Student: The target is a bacterial CdiA-CT RNase A domain-containing protein from Cyanophyceae.

Target sequence: MLTHWKQSLAKSAGLLAVLTLVQSLYFTQSASAQCVPSNFSSNWLQRQEYLGGHTIDRHVGKSDQQLVDRLINAPRISAASTYSDLGTAATNIQAALRANRNRLNSWVLDAARGEKRAVNYRAREVVGRVASRPASMSNISNSRKLRAVMKKTAKGDCLLLTSYPAR

Starting minibinder: NNEDNKESDKREKELFKELAEAYQFFLEEIERHIKAGELSPEERRELLENFLSKVENLYEDVKSSGLDVPDILKRLEEIMERAEKLLKE

Structure prediction before any mutation:
């Protein structure tokens, strides 16, 4: 009677230890592999730029003339575009990433380091302007669409490599 | 119309101020990481060279705008000077 009861307790303790170990491994792996952060800091877009992104430098606050000049100077690109301002860029890029959270977080687990993944998003507002070919002030239009390109970092998370209003 | 030009100029000045503040923030983050010993010499060099290129682009945009914003130009010059000093250390 006592021996049977002690054997039952030992089996239960062993099962609990295994479940605890598995939970710890899953939690650790999930935390280290997020592409889309659970929270966005107020300076999140600036931090992406600091870490190697070029959204702000290339695609924020450009004049219509700057967009036309970019098309002239870079004949291989099909469009040049800009977000209206830093706040519009940050708000709508974060919305795009949230809308694609599961897809991006799943992708980053299996991606090679340095691999890129693009997502598209249609915002609820005009986010900026897009210049198309032929390069001319008359071929610039407003857009609500955006594209964001994520890159898997050496640390296993994501960097926003670039983002811009799209056709 | 003189009113339309003044409103456009005001918006462009506000944008340039916002971007200058963003690059001030970048500089402060770079300085913090350097002080904490978190950057290899090569990472530091690449980061500072990329940063300087971006600030120089903004500086040229502000200059070519024709806007009377000497405070923004001076801030950007100070940002570039601080980053150049760090690059040479």
């Amino acid at each position: 009677m006592l021996t049977h009861w002690k054997q039952s307790l030992a089996k239960s303790a062993g099962l609990l230890a295994v479940l605890t170990l598995v939970q710890s491994l899953y939690f650790t792996q999930s935390a280290s592999a997020q592409c889309v952060p659970s929270n966005f800091s107020s300076n999140w877009l600036q931090r992406q730029e600091y870490l190697g992104g070029h959204t702000i430098d290339r695609h924020v606050g450009k004049s219509d003339q700057q967009l036309v000049d970019r098309l002239i100077n870079a004949p291989r690109i099909s469009a040049a575009s800009t977000y209206s301002d830093l706040g519009t860029a940050a708000t709508n890029i974060q919305a795009a990433l949230r809308a694609n959270r599961n897809r991006l977080n799943s992708w980053v687990l299996d991606a090679a380091r340095g691999e890129k993944r693009a997502v598209n998003y249609r915002a609820r507002e005009v986010v900026g302007r897009v210049a198309s070919r032929p390069a001319s002030m008359s071929n610039i239009s407003n857009s609500r669409k955006l594209r964001a390109v994520m890159k898997k970092t050496a640390k296993g998370d994501c960097l926003l490599l670039t983002s811009y209003p799209a056709r | 119309n003189n009113e339309d030009n003044k409103e456009s100029d005001k918006r462009e000045k506000e944008l340039f101020k916002e971007l200058a503040e963003a690059y001030q923030f970048f500089l402060e983050e770079i300085e913090r990481h350097i002080k904490a010993g978190e950057l290899s010499p090569e990472e530091r060099r690449e980061l500072l060279e990329n940063f300087l290129s971006k600030v120089e682009n903004l500086y040229e945009d502000v200059k070519s705008s024709g806007l009377d914003v000497p405070d923004i130009l001076k801030r950007l010059e100070e940002i570039m000077e601080r980053a150049e000093k760090l690059l040479k250390e």

Tutor: Every structure and effect discussed here comes from computational prediction, not measurement.

Student: In the binder's first helix, Glu29 forms a salt bridge with target Arg47 and rests against Tyr50. With E29R, would predicted binding get stronger?

Tutor: No, it is predicted to weaken instead. The mutant has no reliable bound arrangement, probably because reversing the charge turns an attraction to Arg47 into repulsion.

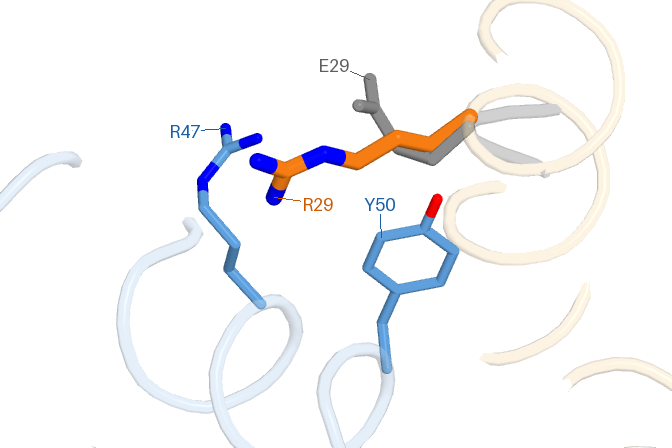
E29R overlaid on the parent's pose, with the old side chain gray, the new one orange, and target Arg47 and Tyr50 blue. Throughout, dashed lines are the polar contacts of just the one model drawn; the discussion ignores those that don't recur across predictions.

Student: Binder Lys54, in the second helix, lies against target Glu49 and Asp57, forming a salt bridge with Glu49 and a hydrogen bond to the Gly53 backbone. What does K54Y do to predicted affinity?

Tutor: It reduces it, and the binder's placement is uncertain. A bulky, neutral ring is likely a poor substitute for a positive charge between two acidic residues.

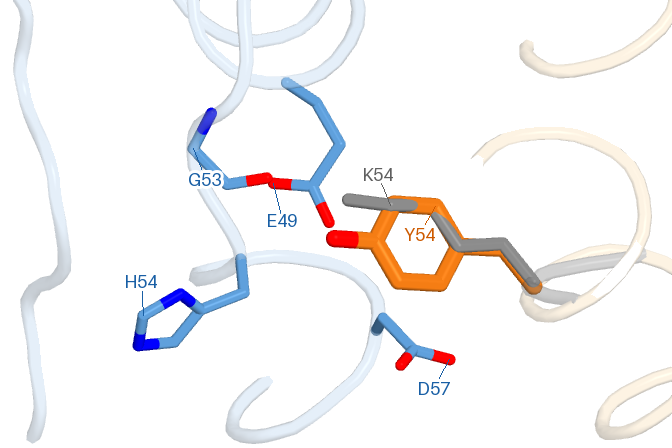
K54Y overlaid on the parent's pose, near target Glu49, Gly53 and Asp57.

Student: Should K54R, at that same Glu49 salt bridge, go into affinity maturation?

Tutor: No, it seems to undermine modelled binding, and no dependable complex emerges. Arginine keeps the charge, so the site may also need the size and geometry of lysine's compact amino tip.

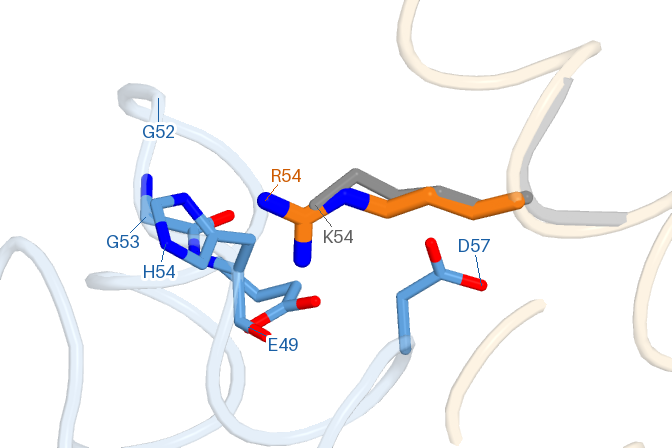
K54R overlaid on the parent's pose, near target Glu49, Gly53 and Asp57.

Student: Phe26, in the binder's first helix, sits against target Gln46, Glu49 and Tyr50. Would F26L be expected to strengthen binding?

Tutor: No, the prediction is weaker binding, with no trustworthy pose. Leucine is still hydrophobic, so its shape may be the problem.

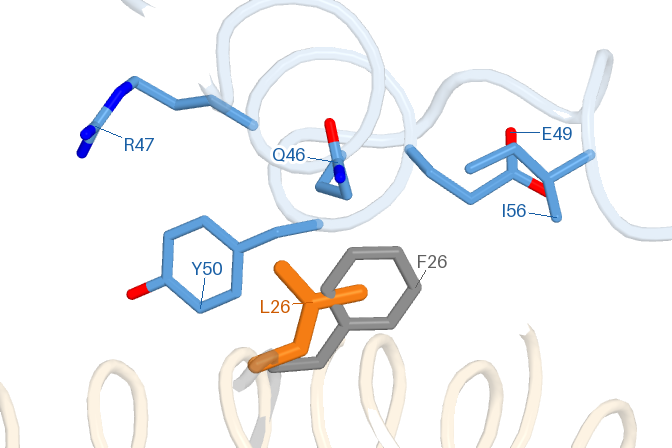
F26L overlaid on the parent's pose, near target Gln46, Glu49 and Tyr50.

Student: Back at the binder's lysine linking target Glu49 and Gly53, how does K54H affect affinity?

Tutor: It lowers the computed affinity and leaves the docking unclear. Histidine is shorter and mostly uncharged at neutral pH, so it probably cannot reproduce those bonds.

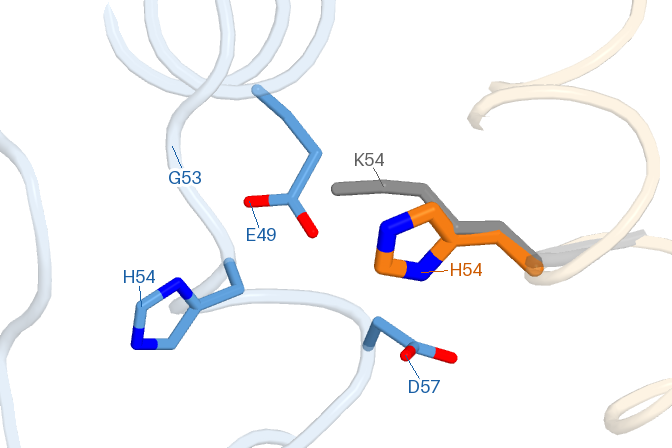
K54H overlaid on the parent's pose, near target Glu49, Gly53 and Asp57.

Student: Is K54S, replacing the same partner of Glu49, one to take forward?

Tutor: No, predicted binding suffers, and the binder cannot be placed with confidence. Serine can form hydrogen bonds, but likely lacks the reach and charge this site needs.

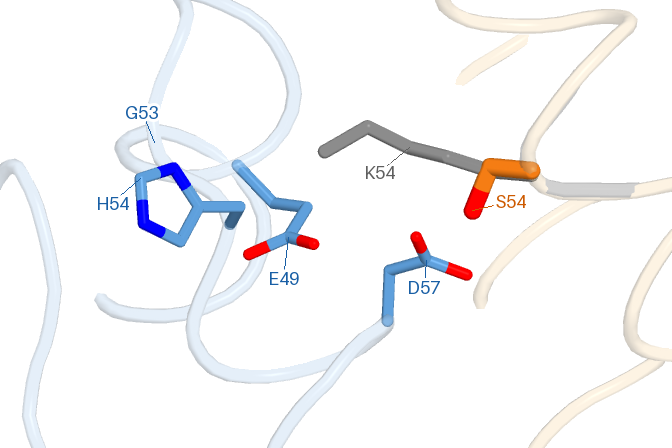
K54S overlaid on the parent's pose, near target Glu49, Gly53 and Asp57.

Student: Glu18, in the binder's first helix, touches target Leu86. If the binder carried E18R, would modelled binding tighten?

Tutor: No, it would be expected to loosen. Arginine adds bulk and reverses the charge, but without a credible pose the cause is unclear.

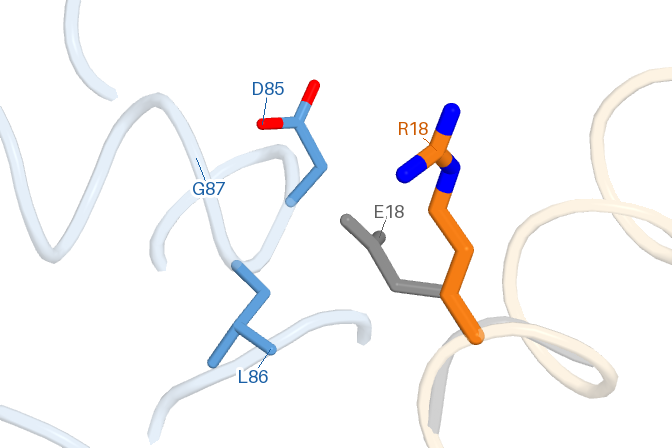
E18R overlaid on the parent's pose, near target Asp85 and Leu86.

Student: Binder Leu15, a turn earlier, contacts Gly61 and Asp85 in the target's loops. What does L15I do to affinity?

Tutor: It raises predicted affinity greatly, and this mutant becomes the parent. Ile15 only grazes target Gly61, Ser84 and Asp85, so contacts alone don't explain the gain. Its branching close to the backbone may suit the approach to these loops.

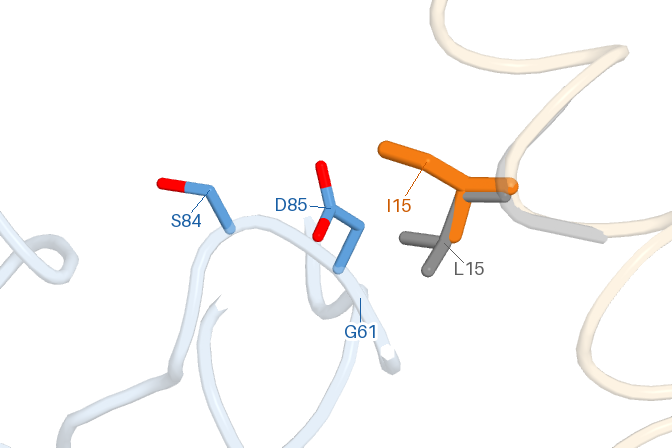
L15I with the previous binder overlaid on the new pose, near target Gly61, Ser84 and Asp85.

Student: In this parent, binder Glu18 lies near target Asp85, another negative charge. Should E18Q go into the maturation round?

Tutor: No, it seems to undermine computed binding severely, leaving no reliable pose. Removing a like charge ought to relieve repulsion, so the contacts don't account for this. Since arginine also loses, the acid may matter in some less direct way.

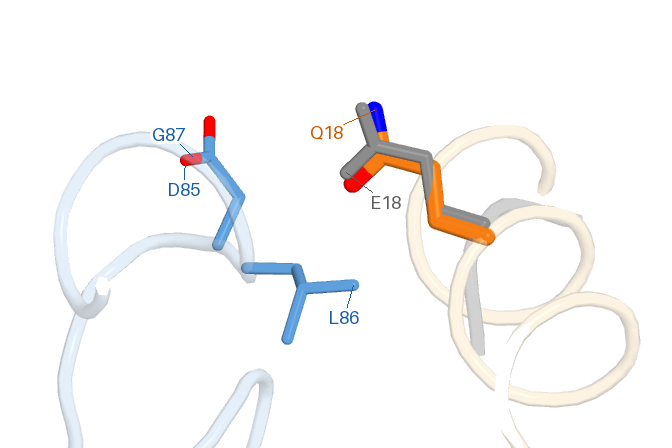
E18Q beside target Asp85, Leu86 and Gly87.

Student: Binder Phe26 now leans on target Glu49 and Tyr50. Would F26V make predicted binding stronger?

Tutor: Yes, much stronger in the prediction, so it joins L15I in the parent. Val26 nestles against target Gln46 and Tyr50, and its compact shape may let the helices seat better. Leucine's loss came before L15I, so the surrounding sequence could matter too.

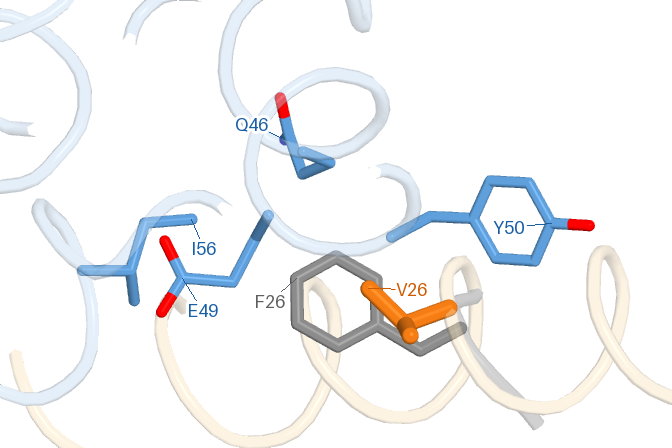
F26V among target Gln46, Glu49, Tyr50 and Ile56.

Student: Glu56, in the binder's second helix, has no persistent contact with the target. What is the effect of E56K on affinity?

Tutor: Predicted affinity rises, and the mutation enters the parent. Lys56 has no lasting target partner either, so direct contacts offer no explanation. A shift in the binder's overall charge or internal interactions might contribute.

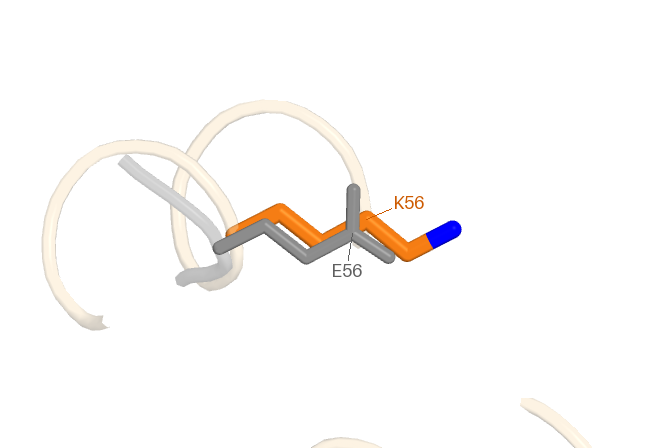
E56K, with no target residue close enough to be drawn.

Student: On that helix, binder Asp61 makes a salt bridge with target Lys62 and a hydrogen bond to Gln66. Does D61N belong in the maturation round?

Tutor: It is optional, as modelled binding seems about the same, and the parent keeps Asp61. Asn61 retains the bond to Gln66 without the salt bridge, suggesting that the charge pair adds little.

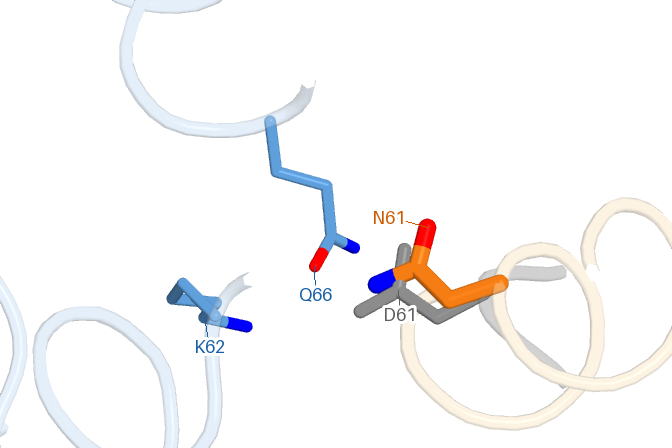
D61N beside target Lys62 and Gln66.

Student: Binder Ile15 brushes target Gly61, Ser84 and Asp85. Would I15T be expected to improve binding?

Tutor: No, predicted binding stays about level, so Ile15 remains. Thr15 rests against Asp85. Threonine and isoleucine both branch at the beta carbon, unlike leucine, so shape may count for more than hydrophobicity here.

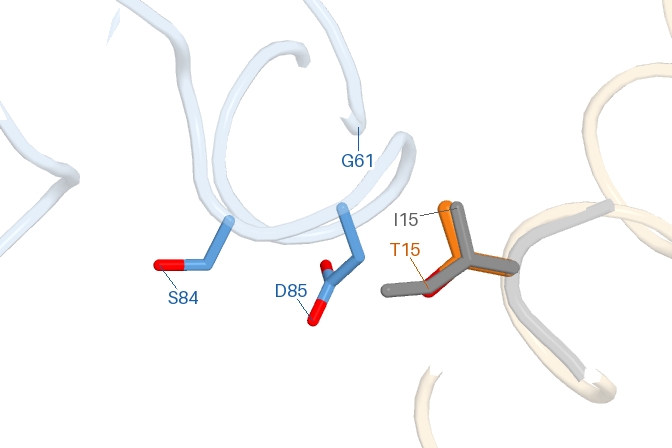
I15T beside target Gly61, Ser84 and Asp85.

Student: Binder Lys54 still engages target Glu49, Gly53 and Asp57. What does K54M do to affinity?

Tutor: It sharply reduces predicted affinity, and no convincing complex results. Methionine resembles lysine's long, flexible stem but lacks its charged, hydrogen-bonding tip, which points to that tip as the important part.

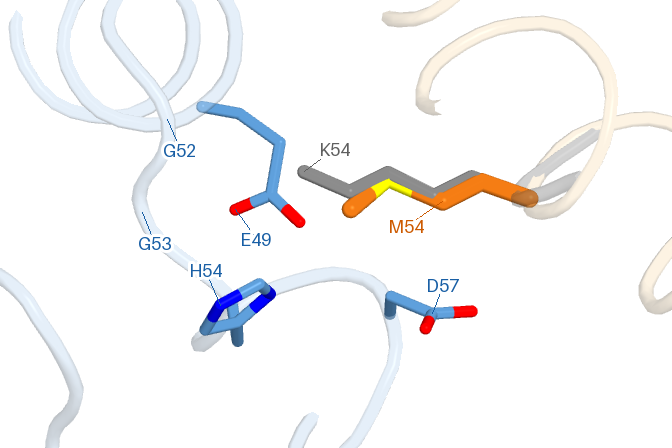
K54M overlaid on the parent's pose, near target Glu49, Gly53 and Asp57.

Student: Phe25, in the binder's first helix, lies across target Asn43, Gln46 and Arg47. Should F25H be carried forward?

Tutor: No, computed binding falls steeply. His25 only skims Asn43 and Gln46 and loses Arg47. The smaller, more polar ring probably covers this patch less well.

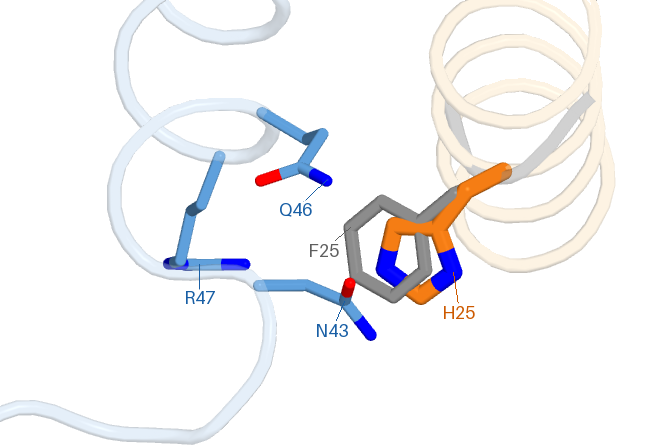
F25H beside target Asn43, Gln46 and Arg47.

Student: Which design ranks best overall?

Tutor: The one carrying L15I, F26V and E56K. It is predicted to bind far better than the start, with a confidently modelled interface.

Its sequence: NNEDNKESDKREKEIFKELAEAYQFVLEEIERHIKAGELSPEERRELLENFLSKVKNLYEDVKSSGLDVPDILKRLEEIMERAEKLLKE

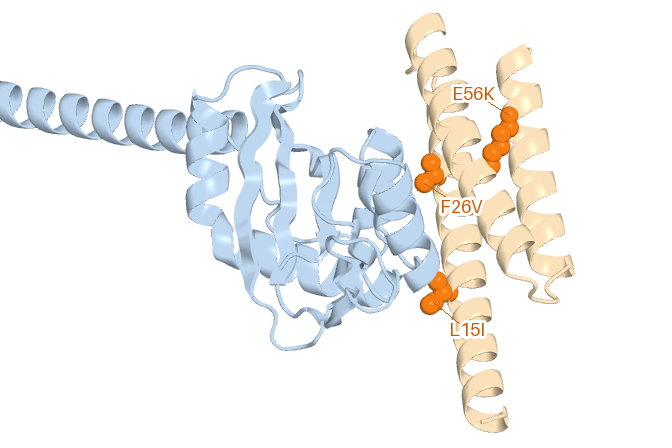
The whole final complex, with the target pale blue, the binder pale orange, and the side chains changed by L15I, F26V and E56K as orange spheres.

Student: So what does this target want from a binder?

Tutor: The predictions favor a binder that surrounds target Tyr50, here using Val26, Glu29, Ile30, His33 and Leu47, with His33 adding a hydrogen bond. They favor a large hydrophobic ring at binder position 25 and compact valine at 26. Alongside, binder Lys54 links target Glu49 and the Gly53 backbone, while binder Asn57 hydrogen-bonds to target Asp57.

Elsewhere on the binder, they prefer beta-branched isoleucine or threonine at 15, glutamate at 18, and lysine over glutamate at 56. Either aspartate or asparagine at 61 serves as a partner for target Gln66. They argue against arginine at 29, histidine at 25, removing the acid at 18 and, at least in the starting sequence, leucine at 26. Most consistently, they disfavor replacing Lys54, even with another positive residue.